# Designing a minibinder against a PqqD family protein

The target is a PqqD family protein from a Gemmatimonadaceae bacterium.

Target sequence: MPLPIPHPDVIARALPDGSVLFHSSTEVYFGLNETGTLIWNALAEGAGSEEALTAAVLTRWPDASAGDVSCHVRELLADLSAEGLVVDPEAGVLRR

Starting binder: MFELYLSRGFIIEIIEIRIEEGKAEIRFKVRSKKPSDFFFEIVELLLKELEKKYGGLPSGKLFRRFDFRPLNSNEDDPEVIVIIRFKL

This is the structural model for those sequences.
């Protein structure tokens, strides 16, 4: 399944222990913890799969449970989508 | 280049931190008529203060929505009260 990418209207600012997101079109603010920030940054850099996101988290925190990390990745992606913070990268790329 | 005033503590002050029933409410005094221009700095100050006083936000929650609400004041008042509410 292709991953979404950050919505172009979302502004992110890194903080020492996380980040803050602002959706400039909806004018809503959000916070990410350190793990959420790592996942968000990976989406912004073009991560291609949930497995790649899970691996990135486990590289940073190798003692974490792979199952728990995978669950957190899926939950975060669902939350980001529900708030309109990400978009389907295939929206502009249709073959046919 | 315009230098940010937020690092000095004169622009943004935390007035009150209230944590009850898994929710946080923080009140700030902001010396600006457009406190939304300083939202990132306000949240940064909030998170630093929560780290110092409470050991940070509960771990394991990757994502939070912040309800940011500047309270209206007199048009002549140079200070605005800002309330941030969120679920822990």

Every structure and outcome described here is a computational prediction, not a measurement.

## Candidate 1

What do V43D, E44K, F63Y and R65G do to the starting binder?

Prediction: They are severely damaging, leaving no reliable pose. Binder V43 and F63 originally meet the target's V20 and its hydrophobic patch around F30, where added polarity may be costly. Glycine also cannot keep R65's salt bridge to target E83.

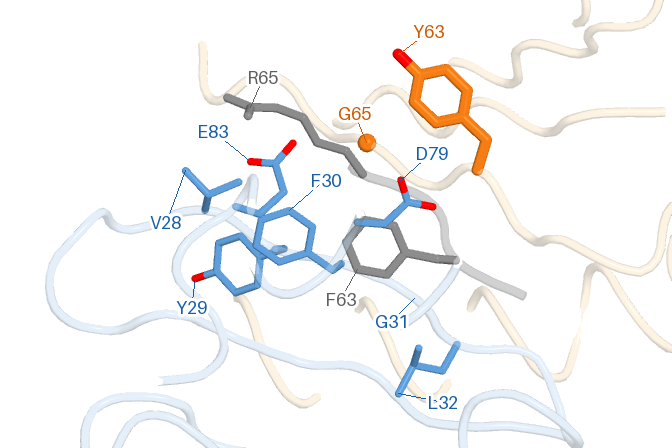
F63Y and R65G overlaid on the earlier pose near target F30 and E83, with old side chains gray, new ones orange and target residues blue. Only one of the repeated predictions is pictured each time, with dashes for its possible hydrogen bonds; the discussion ignores those that don't recur across predictions.

## Candidate 2

How do S59Y, K61P and L62A in the binder's loop fare alongside R65K?

Prediction: The candidate ranks better and becomes the current lead. Y59 reaches target W61, A64 and H72, where serine made no lasting contact. P61 takes over target T35, H72 and L76 from the old leucine, while A62 keeps the backbone hydrogen bond to target N33. K65 preserves the salt bridge. Broader loop packing plausibly explains the joint gain.

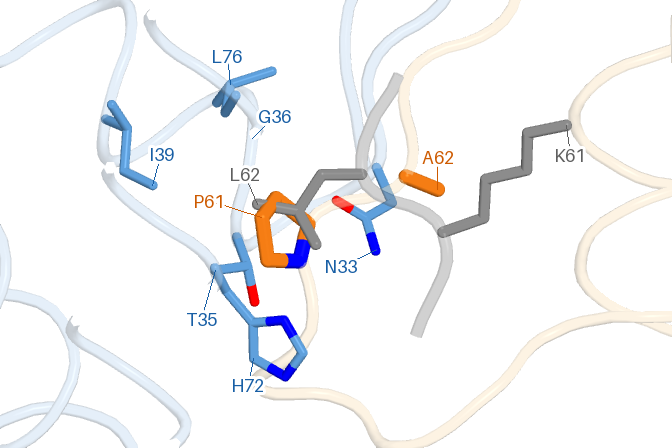
L62A and K61P beside target N33, T35, H72 and L76.

## Candidate 3

What follows from E51Q with Y59P?

Prediction: The pair ranks far worse, with no dependable placement. Binder E51 only grazes target N33, so the likelier cause is proline, which removes Y59's aromatic packing and constrains the loop.

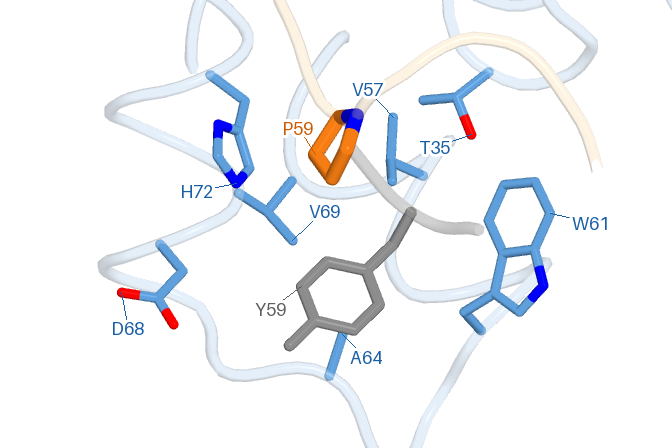
Y59P overlaid on the earlier pose near target W61, A64 and H72.

## Candidate 4

Suppose the substitutions are Y59H and K65N?

Prediction: These are highly damaging, and the pose becomes uncertain. Histidine offers target W61 a smaller, more polar ring, and neutral asparagine cannot form a salt bridge with target E83. Either could matter.

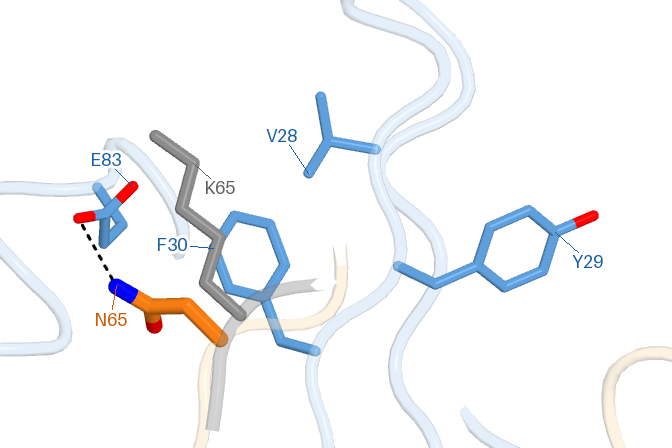
K65N beside target V28, F30 and E83.

## Candidate 5

What happens with F40L in the binder's helix and F66N in its strand?

Prediction: The ranking falls sharply, and no convincing complex emerges. Both original rings touch target Y29, and F66 also lies against target F30. Polar asparagine seems poorly suited to that aromatic surface, though its effect is not isolated.

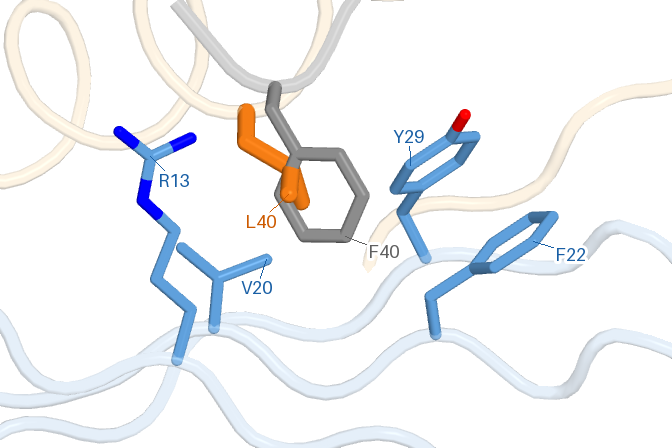
F40L beside target R13, V20, F22 and Y29.

## Candidate 6

Where do E51G, G60D, F63W and F66Q leave the design?

Prediction: It ranks far worse and has no trustworthy pose. Tryptophan may crowd the patch around target F30 and L80, while glutamine removes the ring against target Y29. Adding a glycine to the helix and removing one from the loop could also disturb the binder's shape.

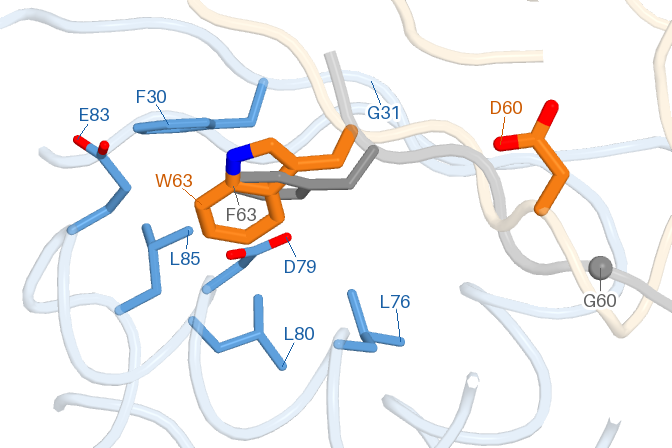
F63W and G60D with target F30, L76, D79 and L80.

## Candidate 7

How does the binder respond to K29R and L47Y?

Prediction: The combination is strongly damaging. Binder position 29 stays off the interface. L47 rests on target G31, whereas tyrosine only brushes G31 and L32, and binder F40, Y59 and P61 each lose a contact. Tyrosine may fit poorly here and shift the binder.

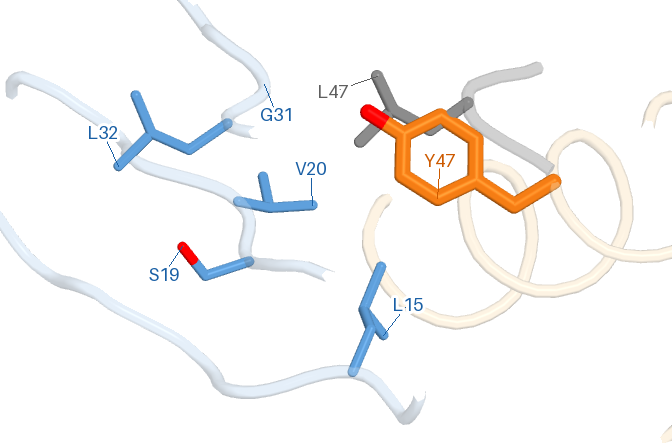
L47Y near target L15, G31 and L32.

## Candidate 8

What about F40P, E44D, A62P and F66S?

Prediction: This set ranks much worse, with no credible docking. Proline lacks a backbone NH, so it may disrupt both the binder's helix and A62's hydrogen bonding with target N33. The rings at 40 and 66 also disappear, and aspartate has less reach toward target L15.

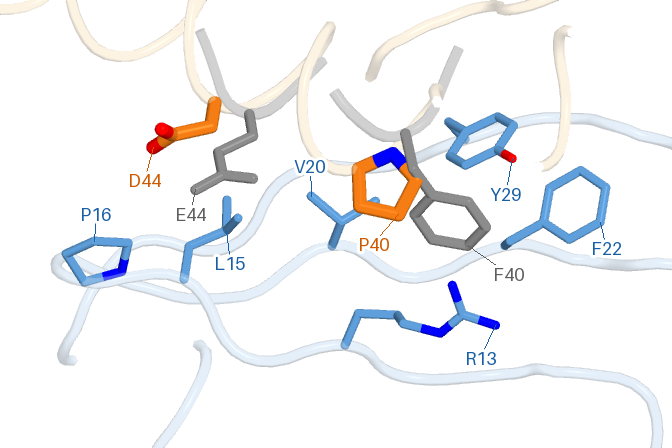
F40P and E44D near target R13, L15, V20 and Y29.

## Candidate 9

What is the effect of F63L and D67T in the binder's strand?

Prediction: They are advantageous, and both enter the current lead. L63 keeps target F30, L32, D79, L80 and L85 but gives up L76 and E83. Position 67 makes no stable target contact before or after. The contacts do not explain the gain; leucine may fit more comfortably, or threonine may stabilize the strand.

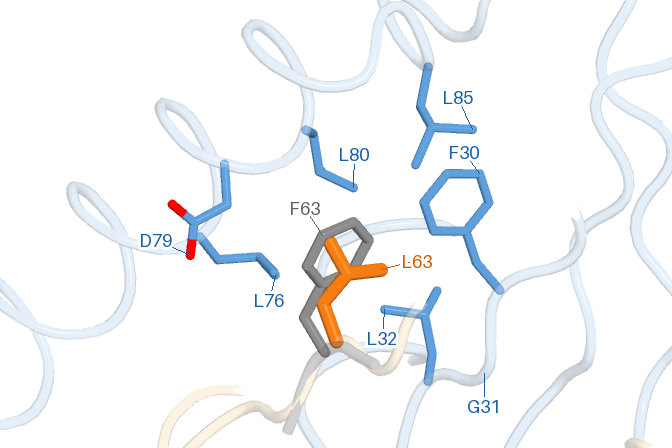
F63L among target F30, L32, L80 and L85.

## Candidate 10

How do F39N, F40L, L47P and A62K compare with the current lead?

Prediction: They rank far below it, without a reliable pose. The first three alter the helix face that covers target Y29, V20 and G31, and proline may kink that helix. Lysine adds bulk and charge beside target N33.

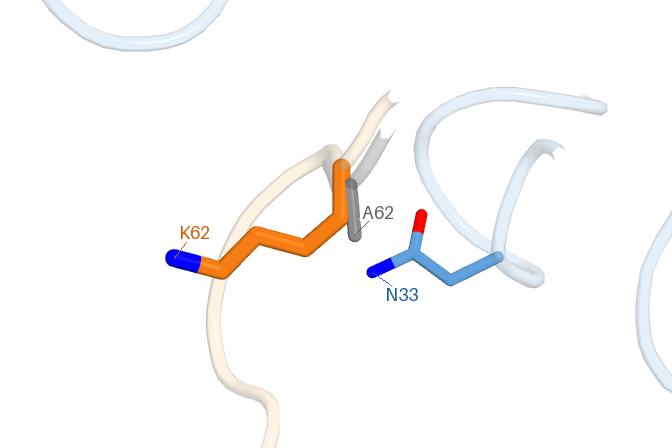
A62K beside target N33.

## Candidate 11

What comes of Y59F, P61S, A62E and F68Q?

Prediction: The result is very damaging. F59 still packs against the target but leaves its W61, and S61 abandons proline's contacts with target T35, I39, H72 and L76. E62 reaches part of that surface, bringing a charge that may suit it poorly. Q68 loses target Y29.

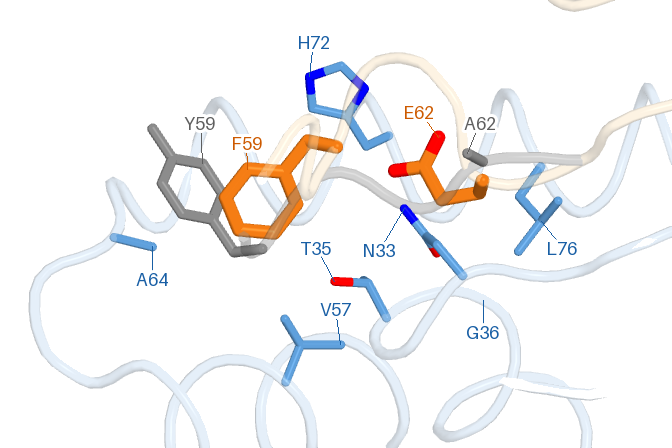
A62E and Y59F near target N33, T35, V57 and H72.

## Candidate 12

And Y59F paired with A62L?

Prediction: The pair ranks worse. F59 again leaves target W61. L62 regains target T35, G36, H72 and L76 but loses one hydrogen bond to N33. Binder P61 already covers much of that surface, so leucine may be redundant.

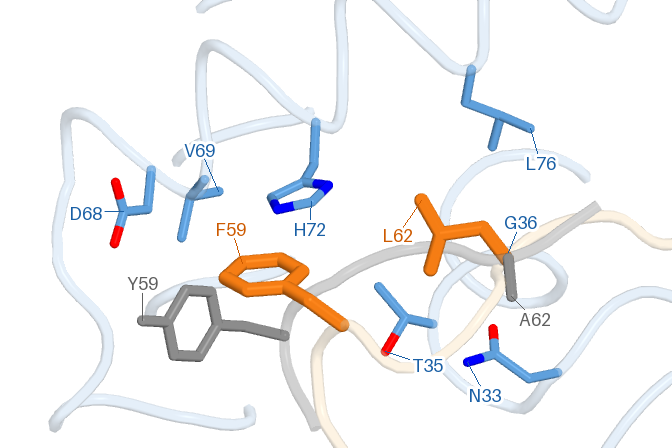
Y59F and A62L near target N33, H72 and L76, with the old binder overlaid on the new pose.

## Candidate 13

What do F40M and R64Y bring?

Prediction: Together they are advantageous and carry forward into the current lead. M40 retains target R13, V20 and Y29, losing F22. Y64 keeps the backbone hydrogen bond to target G31 and now packs against it, while binder E51 settles against target N33. Glycine leaves room for a flat ring, which may explain the gain.

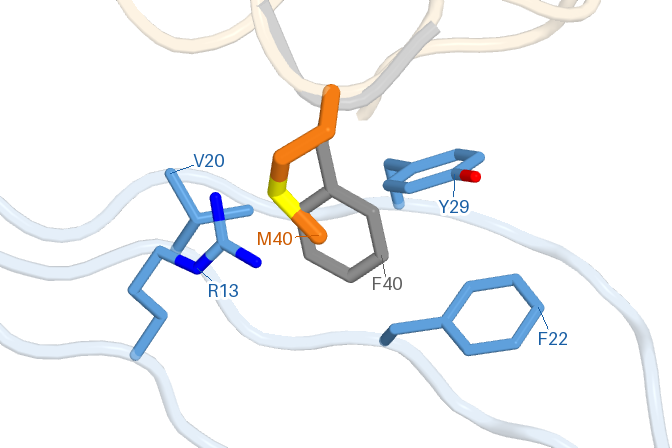
F40M beside target R13, V20, F22 and Y29.

## Candidate 14

How does the design fare with E51I and G60N?

Prediction: It ranks worse. I51 still touches target N33, and N60 adds a hydrogen bond to target H72, but binder Y59 loses target V69 and H72. The new side chain at 60 may displace a more useful neighbor.

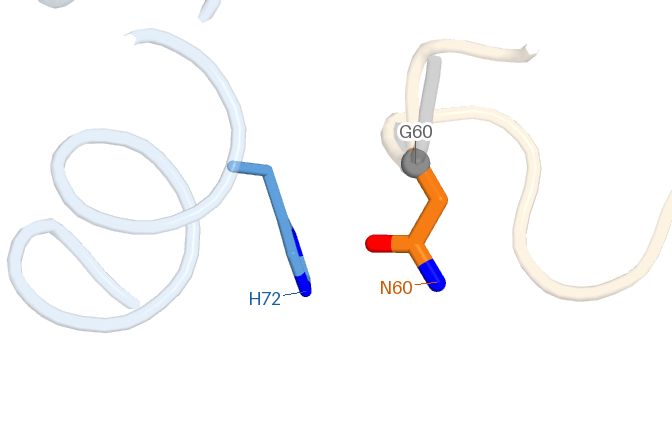
G60N beside target H72.

## Candidate 15

What changes with M40F and L47F?

Prediction: Both together are tolerated, ranking about level with the current lead, which is retained. F40 recovers target F22, and F47 adds target L15 and N33, yet the extra contact brings no net gain. Candidate 7's difficulty may therefore involve tyrosine's hydroxyl more than its ring, although the other residues differ too.

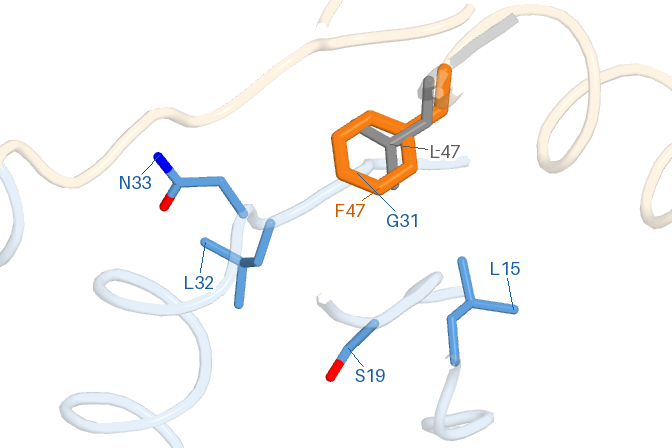
L47F among target L15, G31, L32 and N33.

## Candidate 16

What results from F39E, V43R, E51A and Y64F?

Prediction: The group is heavily damaging. A51 and F64 keep their predecessors' contacts, but E39 loses target Y29, R43 loses target V20, and binder F68 also leaves Y29. Charges on this hydrophobic helix face are the likeliest cause.

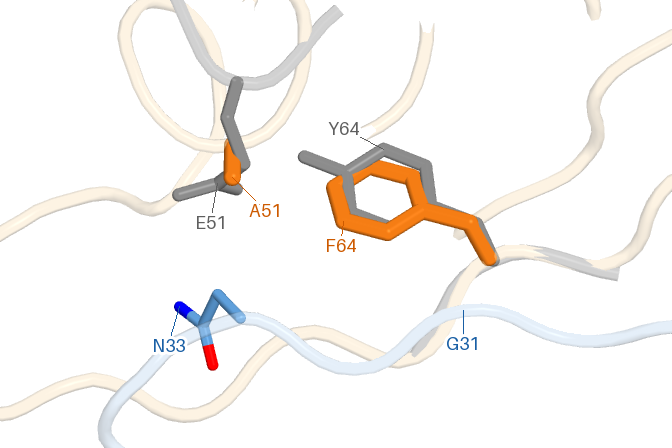
Y64F and E51A beside target G31 and N33.

## Candidate 17

Where do V43I, Y59I, P61G and L63Y rank?

Prediction: They fall far behind the current lead. I43 keeps valine's contacts, but I59 loses target W61, A64 and V69, and G61 surrenders all of proline's packing. Y63 no longer reaches target L32, L80 or L85. Both loop and strand appear less well seated.

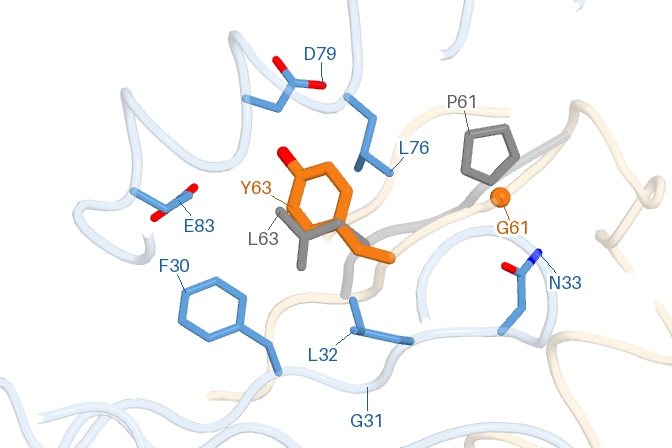
L63Y and P61G near target F30, L32, N33 and L76.

## Candidate 18

What happens under M40F, G60K, A62Q and Y64F?

Prediction: The candidate ranks worse. F40 exchanges target R13 for F22, K60 adds contact with target H72, and Q62 and F64 keep the existing contacts. These small shifts give no clear explanation, though the loop may prefer small residues at 60 and 62.

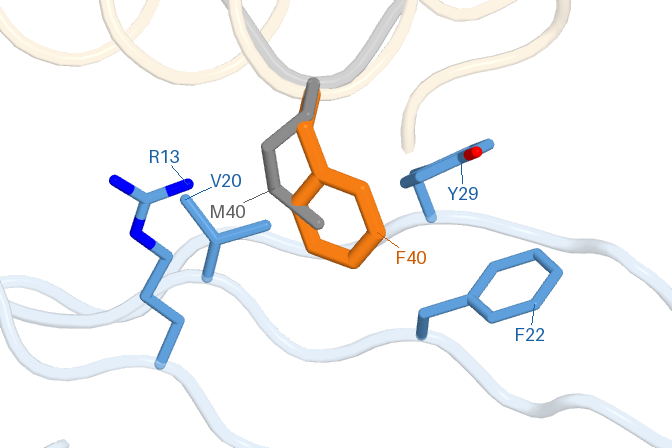
M40F beside target R13, V20, F22 and Y29.

## The resulting design

Candidate 13 is the best overall, ranking far better than the start with a confidently predicted interface. It carries F40M, S59Y, K61P, L62A, F63L, R64Y, R65K and D67T.

Final sequence: MFELYLSRGFIIEIIEIRIEEGKAEIRFKVRSKKPSDFFMEIVELLLKELEKKYGGLPYGPALYKFTFRPLNSNEDDPEVIVIIRFKL

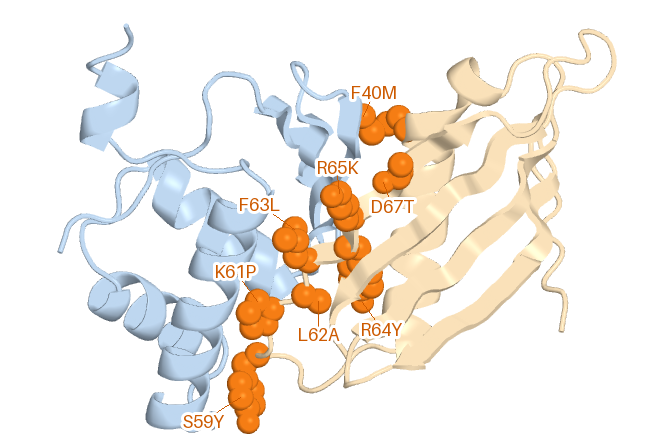
The final complex, with the target pale blue, the binder pale orange and side chains that differ from the start as orange spheres.

## What this target wants

Because substitutions come in groups, individual preferences remain inferences.

In the binder's strand, the predictions favor backbone pairing from positions 64 and 66 to target G31 and Y29. They favor leucine at 63 for the patch around target F30, L32 and L80, aromatic rings at 64, 66 and 68, and a positive side chain at 65 for target E83.

In the binder's loop, they favor Y59 against target W61 and H72, and P61 against target T35, I39 and L76. Small G60 and A62 hydrogen bond to target N33 through their backbones.

In the binder's helix, they favor hydrophobic residues at 39, 40, 43 and 47, covering target V20, Y29, G31 and L32.

The predictions argue against charges at those four helix positions, proline within the helix, polar replacements at 66 and 68, tyrosine or tryptophan at 63, and bulk at 60 or 62. Additional contacts alone do not ensure a better ranking.